The target is a phospholipid/glycerol acyltransferase domain-containing protein from Chloroflexota, and the sequence shown may be one domain of it. The binder is a 71-residue minibinder built from three helices. Structures and binding effects alike are computed, with a model judging each interface; nothing here is measured.

Target sequence: MKFIYYLSNFILRINLRIQANWSVEGNINIPKNGPLIIVCNHQSNFDPPLVAASVPKRRTWFLAKSELFNGSKIAKMFLRAYGGFPLHKGKSDLNAYKWALKKLKSDEAIVIFPEGKRNPRGLGKPFLGAARIALKSGAPVLPIAITGTENLISWTTVFRPKGTLNVKIGKIIKYEKNTNKQKTIQDEATDLTELMMNQIAKLLPKEYRGIYRSNH
Starting design: DKKRRKRLFLVIQRMVAALIKLIKNMSDDEAQELLEKFDERFDRQYEENGGKFTVEELEEFFDRFVEEALQ

In silico complex, binder last:
Amino acid sequence: MKFIYYLSNFILRINLRIQANWSVEGNINIPKNGPLIIVCNHQSNFDPPLVAASVPKRRTWFLAKSELFNGSKIAKMFLRAYGGFPLHKGKSDLNAYKWALKKLKSDEAIVIFPEGKRNPRGLGKPFLGAARIALKSGAPVLPIAITGTENLISWTTVFRPKGTLNVKIGKIIKYEKNTNKQKTIQDEATDLTELMMNQIAKLLPKEYRGIYRSNH
Amino acid sequence: DKKRRKRLFLVIQRMVAALIKLIKNMSDDEAQELLEKFDERFDRQYEENGGKFTVEELEEFFDRFVEEALQ
Repeated sequence: MKFIYYLSNFILRINLRIQANWSVEGNINIPKNGPLIIVCNHQSNFDPPLVAASVPKRRTWFLAKSELFNGSKIAKMFLRAYGGFPLHKGKSDLNAYKWALKKLKSDEAIVIFPEGKRNPRGLGKPFLGAARIALKSGAPVLPIAITGTENLISWTTVFRPKGTLNVKIGKIIKYEKNTNKQKTIQDEATDLTELMMNQIAKLLPKEYRGIYRSNH
Repeated sequence: DKKRRKRLFLVIQRMVAALIKLIKNMSDDEAQELLEKFDERFDRQYEENGGKFTVEELEEFFDRFVEEALQ
């Protein structure tokens, strides 16, 4: 069971090399160890597996909608072993926050999509959750940008990936807690969120930048 | 083209099944080491092939790797 993630990721890397035109840039920017927050644009349910395949040096963990665990207890067990954590309605924000902090306290890498949903037509409005987790944990933030998944609707694409898939890994985002006592935690989270989104947009072609198009 | 991708998918599924059988009786550390070795050799062969694999090349590569792992 411990190696379901590594076996699945290994198979996906073969599938990507054989069946798709897959490129990854910026692997040198990935910290070898320690807590890590990966922030990425979101176009498809294929995006979490693609991030995992593109960051092979680090086991990644991600939040998944509970609907992806639909079906058998065995399918649920495999998805959790692969790194997915189910997000249920009603308690999702608190549970996601607690889960993320626990993973980072254990020196793990997590993947967060600040948009909170898929936006296949370009970057959309972010939530503050990734920034709040970063400010609380102090963990380094790594921006990743994905292109080519907007027409790959299902995560089952891991079995038959296709098309041109580009993954760009940016440099760690430098951020410091503002010592100005007049600035609230929400103001700090808002500023960091915009920094995260601008760093993701910088890695994207203009047509993928959505509401952040004018910033670059 | 569609027929080629379907053949490739079937070959990959056979590889997955064989790898699972090979590692099911290994320790976690042994299985991870085997998969890392396979990944490194696959990348090397992929680059030597000019960034592509035929179905036949993939089958041959896998058969050689399994044979060596059983030694």

In the starting model, the binder's first two helices lie along the target's N-terminal helix, which carries Leu7, Phe10, Ile11, Ile14 and Ile18 as well as Arg13 and Arg17. From binder helix 1, Leu8 touches target Ile18 and Gln19, Ile12 and Val16 meet Ile11, Leu19 meets Phe10, and Ile20 meets Leu7. From binder helix 2, Leu35, Phe38 and Phe42 add nonpolar surface. Asp28 forms a salt bridge with target Lys2, Asp39 with Arg13 and Arg17, and Asp43 with Arg17. Tyr46 hydrogen-bonds to the backbone of Arg17, and Phe53, in the loop before helix 3, rests on Ile18. This design is the first template. Each candidate below is compared with the current template, and replaces it only if the modelled interface improves.

Problem: A candidate carries valine in place of Leu8, tyrosine in place of Phe42 and glutamate in place of Asp43. Leu8 touches target Ile18 and Gln19, Phe42 lies against Ile14, Arg17 and Ile18, and Asp43 pairs with Arg17. Do these close relatives do the same work?

Solution: Nearly so: the modelled interface holds steady, and the template stays. Val8 keeps both contacts, Tyr42 trades Ile18 for Phe10, and Glu43 forms salt bridges with Arg13 and Arg17. Asp39, however, loses its salt bridge with Arg17. Charge and nonpolar surface are largely conserved, which probably explains the small effect.

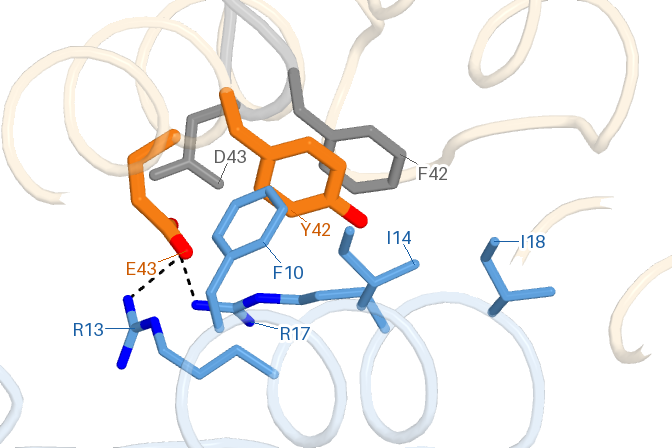
Tyrosine in place of Phe42 and glutamate in place of Asp43, with the old side chains gray, the new ones orange and target Phe10, Arg13, Ile14, Arg17 and Ile18 blue. Here and below, any dashes link polar atoms that lie close in one sampled model; the discussion ignores those that don't recur across predictions.

Problem: Three helix 1 mutations come together: leucine in place of Phe9, valine in place of Met15 and valine in place of Ile20. Phe9 grazes target Arg160, Met15 grazes Ile14, and Ile20 sits on Leu7. What does trimming them do?

Solution: The modelled interface deteriorates, and the template is kept. The model settles on no reliable arrangement, so the new contacts cannot be read. All three side chains become smaller, and lost nonpolar surface is a possible cause, but the mutations cannot be separated.

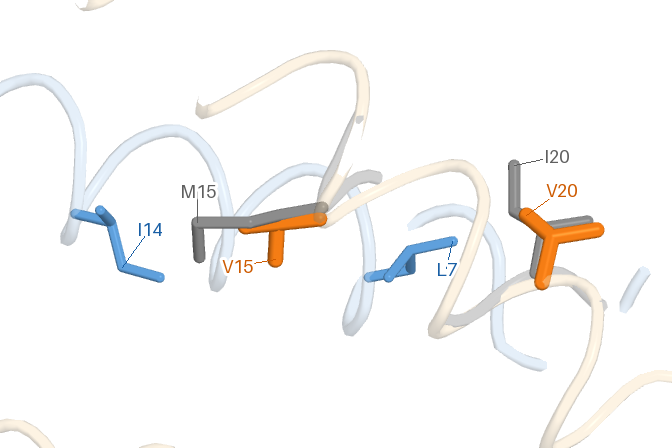
Valine in place of Ile20 and of Met15, laid onto the earlier pose near target Leu7 and Ile14.

Problem: Now a single mutation, methionine in place of Leu8. The leucine, near the start of helix 1, touches target Ile18 and Gln19. Is a longer, more flexible side chain any different?

Solution: Hardly. The modelled interface is essentially unchanged, so the template remains. Met8 still meets Ile18 but no longer Gln19, while the binder's Met15 picks up Ile14. Both side chains are nonpolar, which likely lets either one serve beside Ile18.

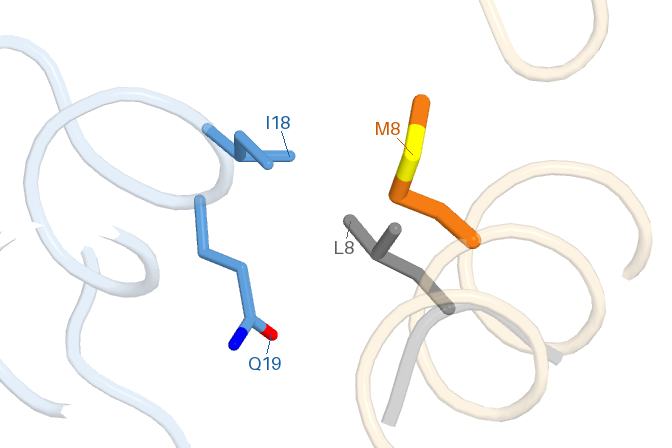
Methionine in place of Leu8, near target Ile18 and Gln19.

Problem: This candidate has glutamine in place of Arg5, isoleucine in place of Val16 and phenylalanine in place of Ala31. Arg5 has no lasting contact, Val16 touches target Ile11, and Ala31, early in helix 2, only brushes Phe3. What happens when they change together?

Solution: The modelled interface improves, and the candidate becomes the template. Phe31 now reaches target Phe3, Tyr6 and Leu7; Ile16 stays on Ile11; Gln5 lies loosely near Gln19 and Arg160. The aromatic ring offers far more nonpolar surface than alanine's methyl group, a plausible contributor, though no single mutation can claim the gain.

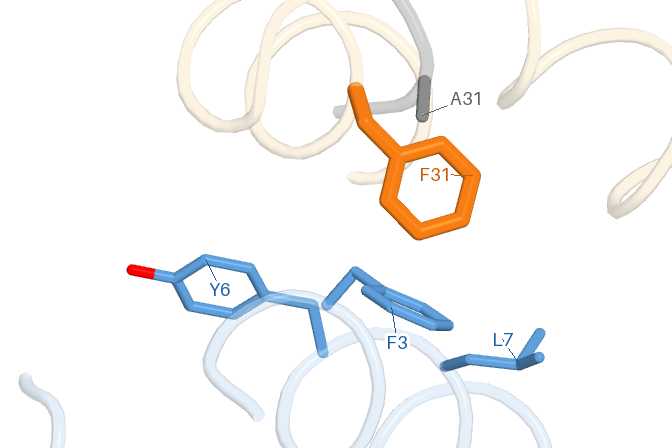
Phenylalanine in place of Ala31, near target Phe3, Tyr6 and Leu7.

Problem: Two helix 2 mutations alter charge: histidine in place of Asp29 and lysine in place of Glu40. Neither original residue has a lasting contact with the target. Does the change matter?

Solution: The modelled interface stays about level, and the template does not change. Neither new side chain gains a lasting contact, although the binder's Leu58 loses its touch on target Ile18. The small effect fits positions that lie outside the main contact surface.

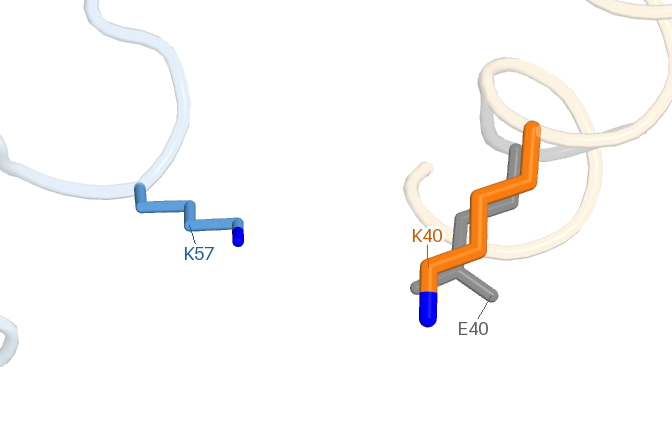
Lysine in place of Glu40, with target Lys57 shown.

Problem: Phenylalanine in place of Leu58 is the only mutation here. Leu58, in helix 3, touches target Ile14 and Ile18. Can a bulkier nonpolar group take its place?

Solution: The modelled interface deteriorates, so Leu58 stays in the template. Phe58 keeps both isoleucines, but contacts elsewhere are lost: Ile12 with target Ile11, and Leu19 and Phe31 with Leu7. The larger ring may crowd its surroundings and disturb the neighbouring helices.

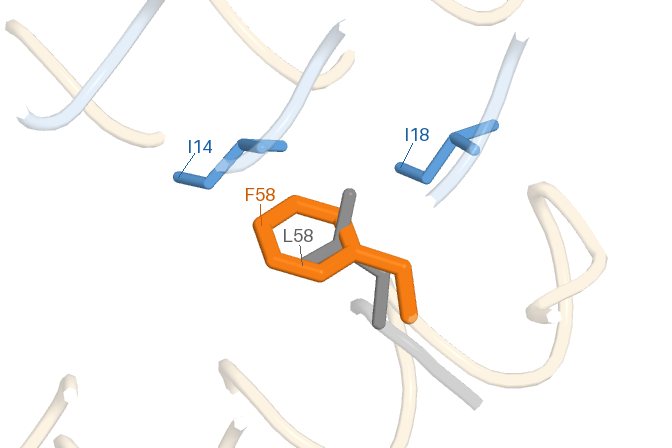
Phenylalanine in place of Leu58, near target Ile14 and Ile18.

Problem: Tryptophan in place of Met15 is tested alone. In the current template Met15, midway along helix 1, touches target Phe10. Does a large aromatic side chain fit there?

Solution: The modelled interface deteriorates sharply, and the template stands. The model no longer places the binder with confidence, so no new contacts can be trusted. Tryptophan's much greater bulk is the likeliest difficulty.

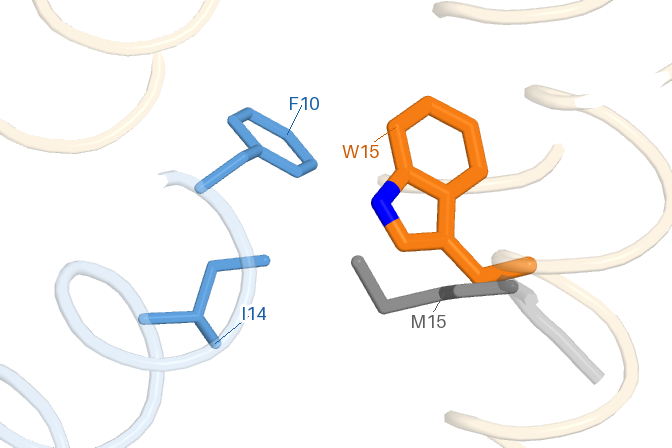
Tryptophan in place of Met15, near target Phe10 and Ile14.

Problem: Glutamate in place of Phe42 puts an acid in the middle of helix 2. The phenylalanine lies against target Ile14 and Arg17. Could a negative charge near the arginine make up for the lost ring?

Solution: Not in this model: the modelled interface deteriorates, the pose becomes unreliable, and the template keeps Phe42. Glutamate may be drawn to Arg17, but it cannot supply the nonpolar surface that the ring gives Ile14, which is a reasonable inference for the loss.

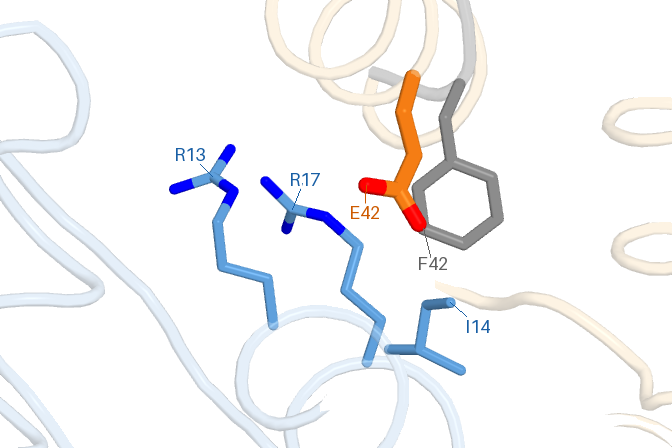
Glutamate in place of Phe42, near target Arg13, Ile14 and Arg17.

Problem: Methionine replaces three residues at once: Leu19 in helix 1, Asp29 in helix 2 and Val55 in helix 3. Leu19 touches target Leu7 and Phe10; the other two have no lasting contact. How does the set fare?

Solution: The modelled interface deteriorates, and the template is retained. Met19 keeps Leu7 and Phe10, Met29 finds nothing, and Met55 lightly meets Ile18. Meanwhile Arg4 loses its hydrogen bond to the backbone of target Ile18, Phe31 loses Leu7, and Tyr46 loses Arg17. Those losses fit the result, but the contacts do not show which mutation causes them.

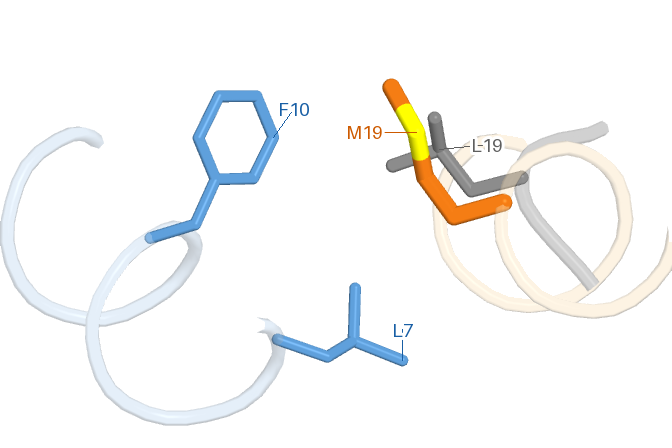
Methionine in place of Leu19, near target Leu7 and Phe10.

Problem: Glutamate in place of Asp28 keeps the acid at the start of helix 2 and lengthens its side chain. Asp28 lies beside target Lys2. Does the extra length count?

Solution: The modelled interface improves greatly, and Glu28 joins the template. It still meets Lys2 and now reaches Phe3 too. As the only mutation, it accounts for the gain; a likely reason is that the longer side chain extends the contact while keeping its negative charge near a lysine.

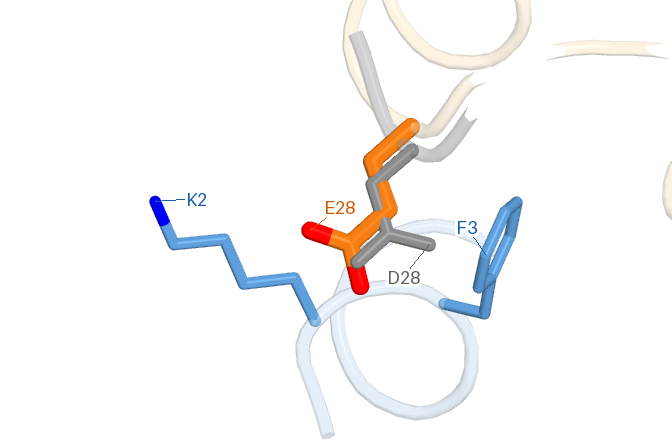
Glutamate in place of Asp28, near target Lys2 and Phe3.

Problem: Methionine takes the place of both Leu8 and Ile23, at opposite ends of helix 1. Leu8 touches target Ile18 and Gln19, and Ile23 touches Phe3. Are these swaps harmless in the new template?

Solution: They are not: the modelled interface deteriorates, and the template stays as it is. Yet Met8 and Met23 keep every contact of the residues they replace, so the contacts do not explain the drop or divide it between the two.

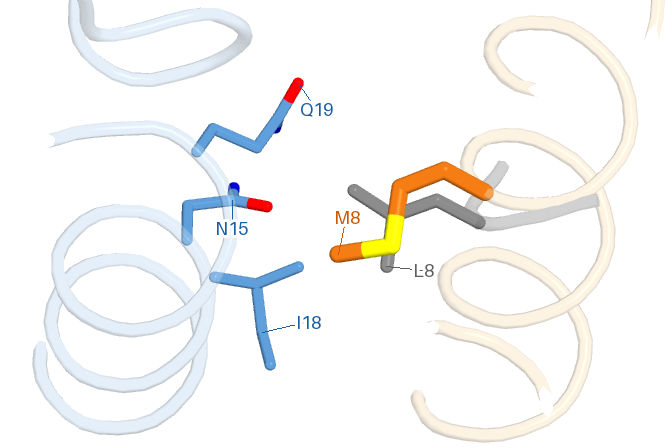
Methionine in place of Leu8, near target Asn15, Ile18 and Gln19.

Problem: Leucine in place of Tyr46 and isoleucine in place of Phe53 remove two aromatic rings. Tyr46, late in helix 2, touches target Arg17 and hydrogen-bonds to its backbone; Phe53, in the loop, rests on Ile18. Is that a loss?

Solution: The modelled interface improves, and both mutations enter the template. Leu46 still lies against Arg17 without the hydrogen bond, and Ile53 only grazes Ile18. Elsewhere, Asp39 regains a salt bridge with Arg17, and Glu36 meets target Lys57. These added contacts between opposite charges may help, but the two mutations' shares are unknown.

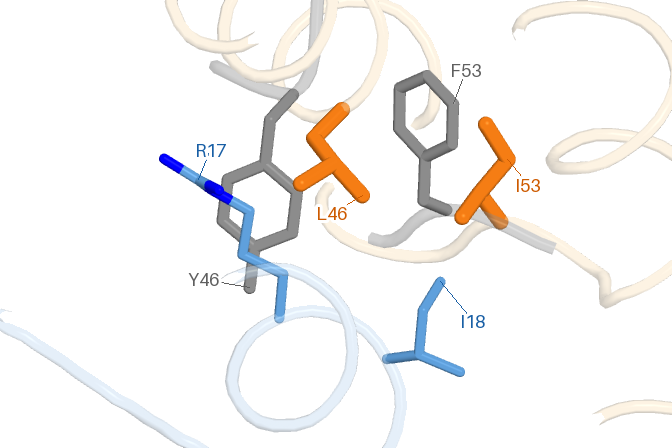
Leucine in place of Tyr46 and isoleucine in place of Phe53, near target Arg17 and Ile18.

Problem: Alanine in place of Leu46 is combined with serine in place of Leu58. Leu46 touches target Arg17, and Leu58 touches Ile14 and Ile18. How much do these two leucines matter?

Solution: A good deal, judging by the pair: the modelled interface deteriorates heavily, and the template keeps both leucines. Ala46 has no lasting contact, and Ser58 holds only Ile18. Less nonpolar surface is the probable reason, though the shares cannot be split.

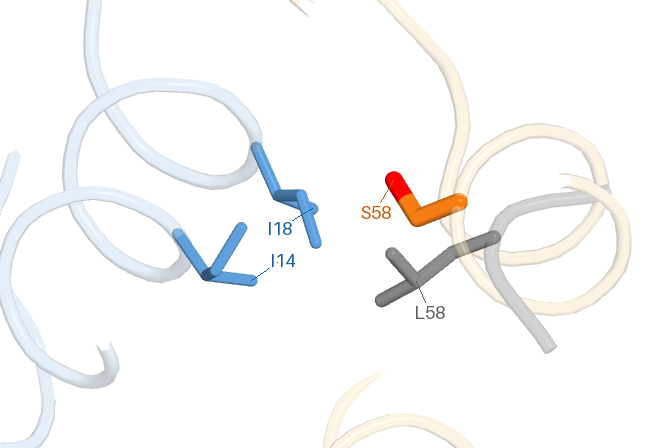
Serine in place of Leu58, near target Ile14 and Ile18.

Problem: Three helix 2 mutations arrive together: valine in place of Phe31, methionine in place of Leu35 and glutamine in place of Asp39. Phe31 covers target Phe3, Tyr6 and Leu7; Leu35 touches Tyr6 and Phe10; Asp39 pairs with Arg13 and Arg17. What follows?

Solution: The modelled interface deteriorates by a wide margin, leaving the template in place. Val31 keeps only Phe3, Met35 swaps Phe10 for Leu7, and Gln39 touches Phe10 with no salt bridge. Losing a ring's surface and a negative charge facing two arginines could each contribute; the trial cannot rank them.

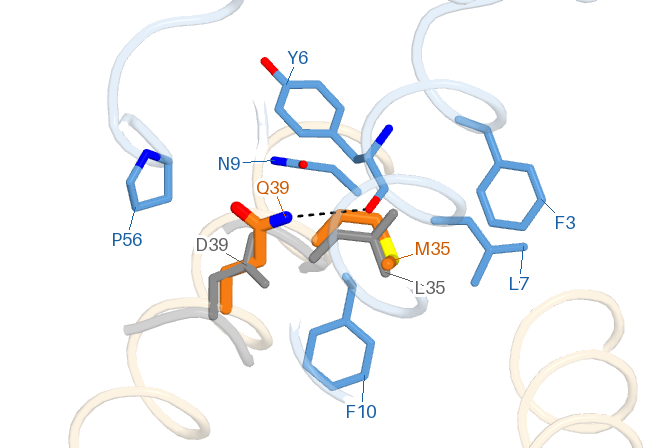
Methionine in place of Leu35 and glutamine in place of Asp39, with the old binder laid onto the new pose near target Phe3, Tyr6, Leu7, Asn9, Phe10 and Pro56.

Problem: The next candidate combines alanine in place of Ile23, lysine in place of Gln32 and serine in place of Glu36. Ile23 touches target Phe3, Gln32 touches and hydrogen-bonds to Tyr6, and Glu36 touches Lys57. Can the interface spare these?

Solution: It can: the modelled interface improves, and all three mutations are carried forward. Ala23 still meets Phe3, and its backbone hydrogen-bonds to Lys2. Lys32 stays on Tyr6 without the hydrogen bond, and Ser36 has no lasting contact. Glu28 leaves Lys2 but now touches and hydrogen-bonds to Tyr6, which may offset the losses. No one mutation can be credited.

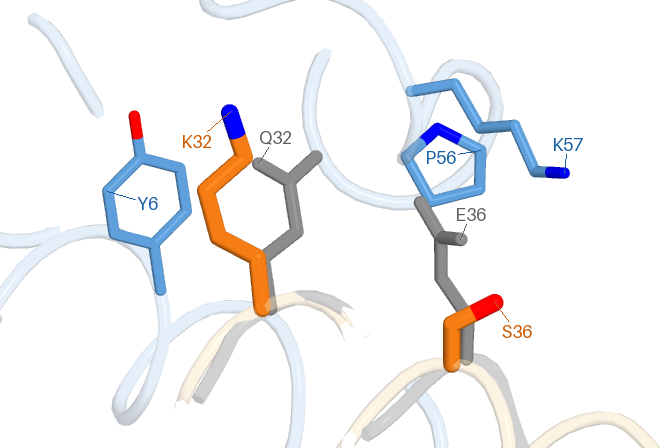
Lysine in place of Gln32 and serine in place of Glu36, near target Tyr6, Pro56 and Lys57.

Problem: Leucine in place of Phe31 comes with methionine in place of both Ile53 and Leu58. Phe31 covers target Phe3, Tyr6 and Leu7, Ile53 grazes Ile18, and Leu58 touches Ile14 and Ile18. Will other nonpolar side chains do?

Solution: The modelled interface deteriorates severely, and the template is unchanged. Leu31 keeps only Phe3, Met53 makes no lasting contact, and Met58 holds Ile18 alone. All three remain nonpolar, so polarity is not the issue; the narrower contact is a likelier reason, shared in unknown parts.

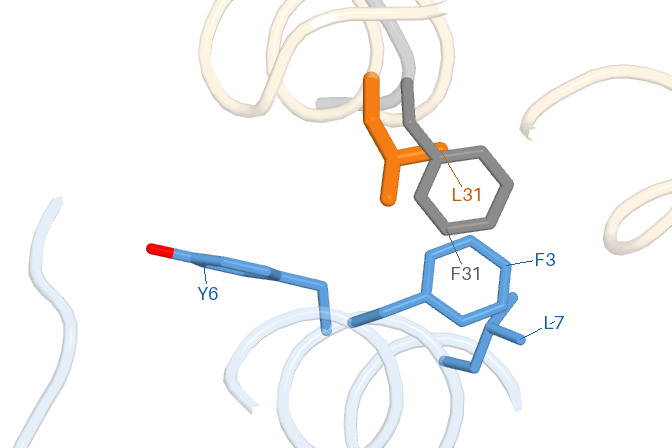
Leucine in place of Phe31, near target Phe3, Tyr6 and Leu7.

Problem: Glutamine in place of Asp39, glutamate in place of Asp43 and glutamine in place of Glu57 adjust the binder's acids. Asp39 forms salt bridges with target Arg13 and Arg17, Asp43 pairs with Arg17, and Glu57, in helix 3, has no lasting contact. Is the charge needed?

Solution: The modelled interface deteriorates, and the template holds. Gln39 hydrogen-bonds to Arg13 but forms no salt bridge, Glu43 keeps its pairing with Arg17, and Gln57 adds nothing. Losing the charge at position 39 is a plausible cause, though the mutations were not tested apart.

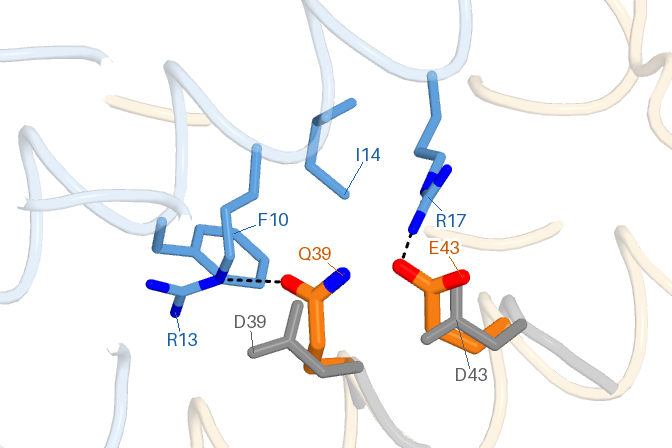
Glutamine in place of Asp39 and glutamate in place of Asp43, near target Phe10, Arg13, Ile14 and Arg17.

Problem: Here leucine is in place of Lys32, tryptophan in place of Asp39 and aspartate in place of Phe42. Lys32 touches target Tyr6, Asp39 pairs with Arg13 and Arg17, and Phe42 lies against Ile14 and Arg17. Can the acid and the ring in effect trade places?

Solution: The modelled interface deteriorates drastically, and the template remains. Asp42 does form salt bridges with both arginines, and Trp39 touches Phe10, Arg13 and Pro56, but the whole pose shifts and Glu28 loses Tyr6. Having the charge and the nonpolar surface at the wrong positions may be the trouble, though the shift blurs any finer reading.

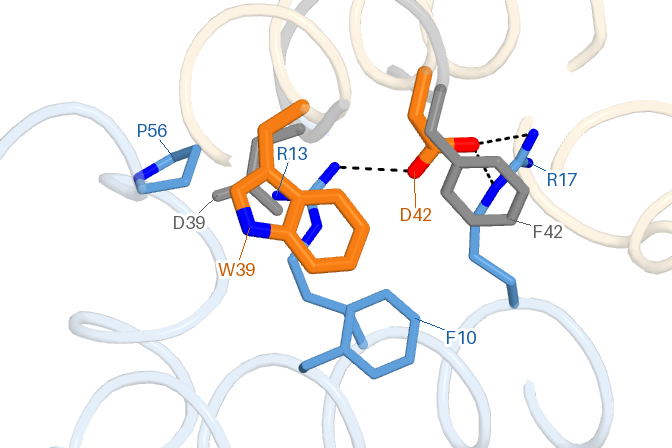
Tryptophan in place of Asp39 and aspartate in place of Phe42, with the old binder laid onto the new pose near target Phe10, Arg13, Arg17 and Pro56.

The best design overall is therefore the template that gained Ala23, Lys32 and Ser36, together with the earlier Gln5, Ile16, Glu28, Phe31, Leu46 and Ile53. Its modelled interface is greatly improved over the starting design, and its predicted pose is confident.

Final design: DKKRQKRLFLVIQRMIAALIKLAKNMSEDEFKELLSKFDERFDRQLEENGGKITVEELEEFFDRFVEEALQ

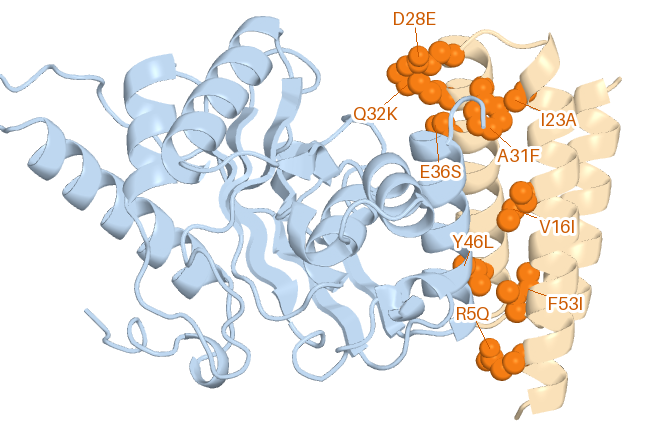
The whole final complex, with the target pale blue, the binder pale orange and the side chains that differ from the start shown as orange spheres.

What does this target want from a binder? The predictions favor a nonpolar face along its N-terminal helix, bordered by well-placed acids. In binder helix 1, Leu8, Ile12, Met15, Ile16, Leu19 and Ile20 supply that face. Position 8 tolerates methionine in one setting, but not clearly in another, where Ile23 changes too. Tryptophan at position 15 is best avoided.

In helix 2, the predictions favor phenylalanine at position 31, against target Phe3, Tyr6 and Leu7, although every test there came with other mutations. Position 42 wants an aromatic ring against Ile14 and Arg17: tyrosine appears tolerable, while acids fare badly. Position 58, in helix 3, favors leucine; phenylalanine alone is worse, and serine and methionine appear only in combinations that deteriorate.

For charge, glutamate at position 28 has the clearest support, since it was tested alone. Aspartate at position 39 suits Arg13 and Arg17, and each candidate that removes it does worse, always alongside other mutations. An acid at position 43 pairs with Arg17, and aspartate or glutamate can do so. Leucine at position 46 keeps contact with Arg17, whereas alanine loses it.

The broader lesson is to match both the chemistry and the size of each side chain to its neighbours, and to be wary of oversized groups in helix 1 or acids in place of the ring at position 42. Kept contacts alone do not guarantee a better prediction, and only experiments can show whether any of these designs binds.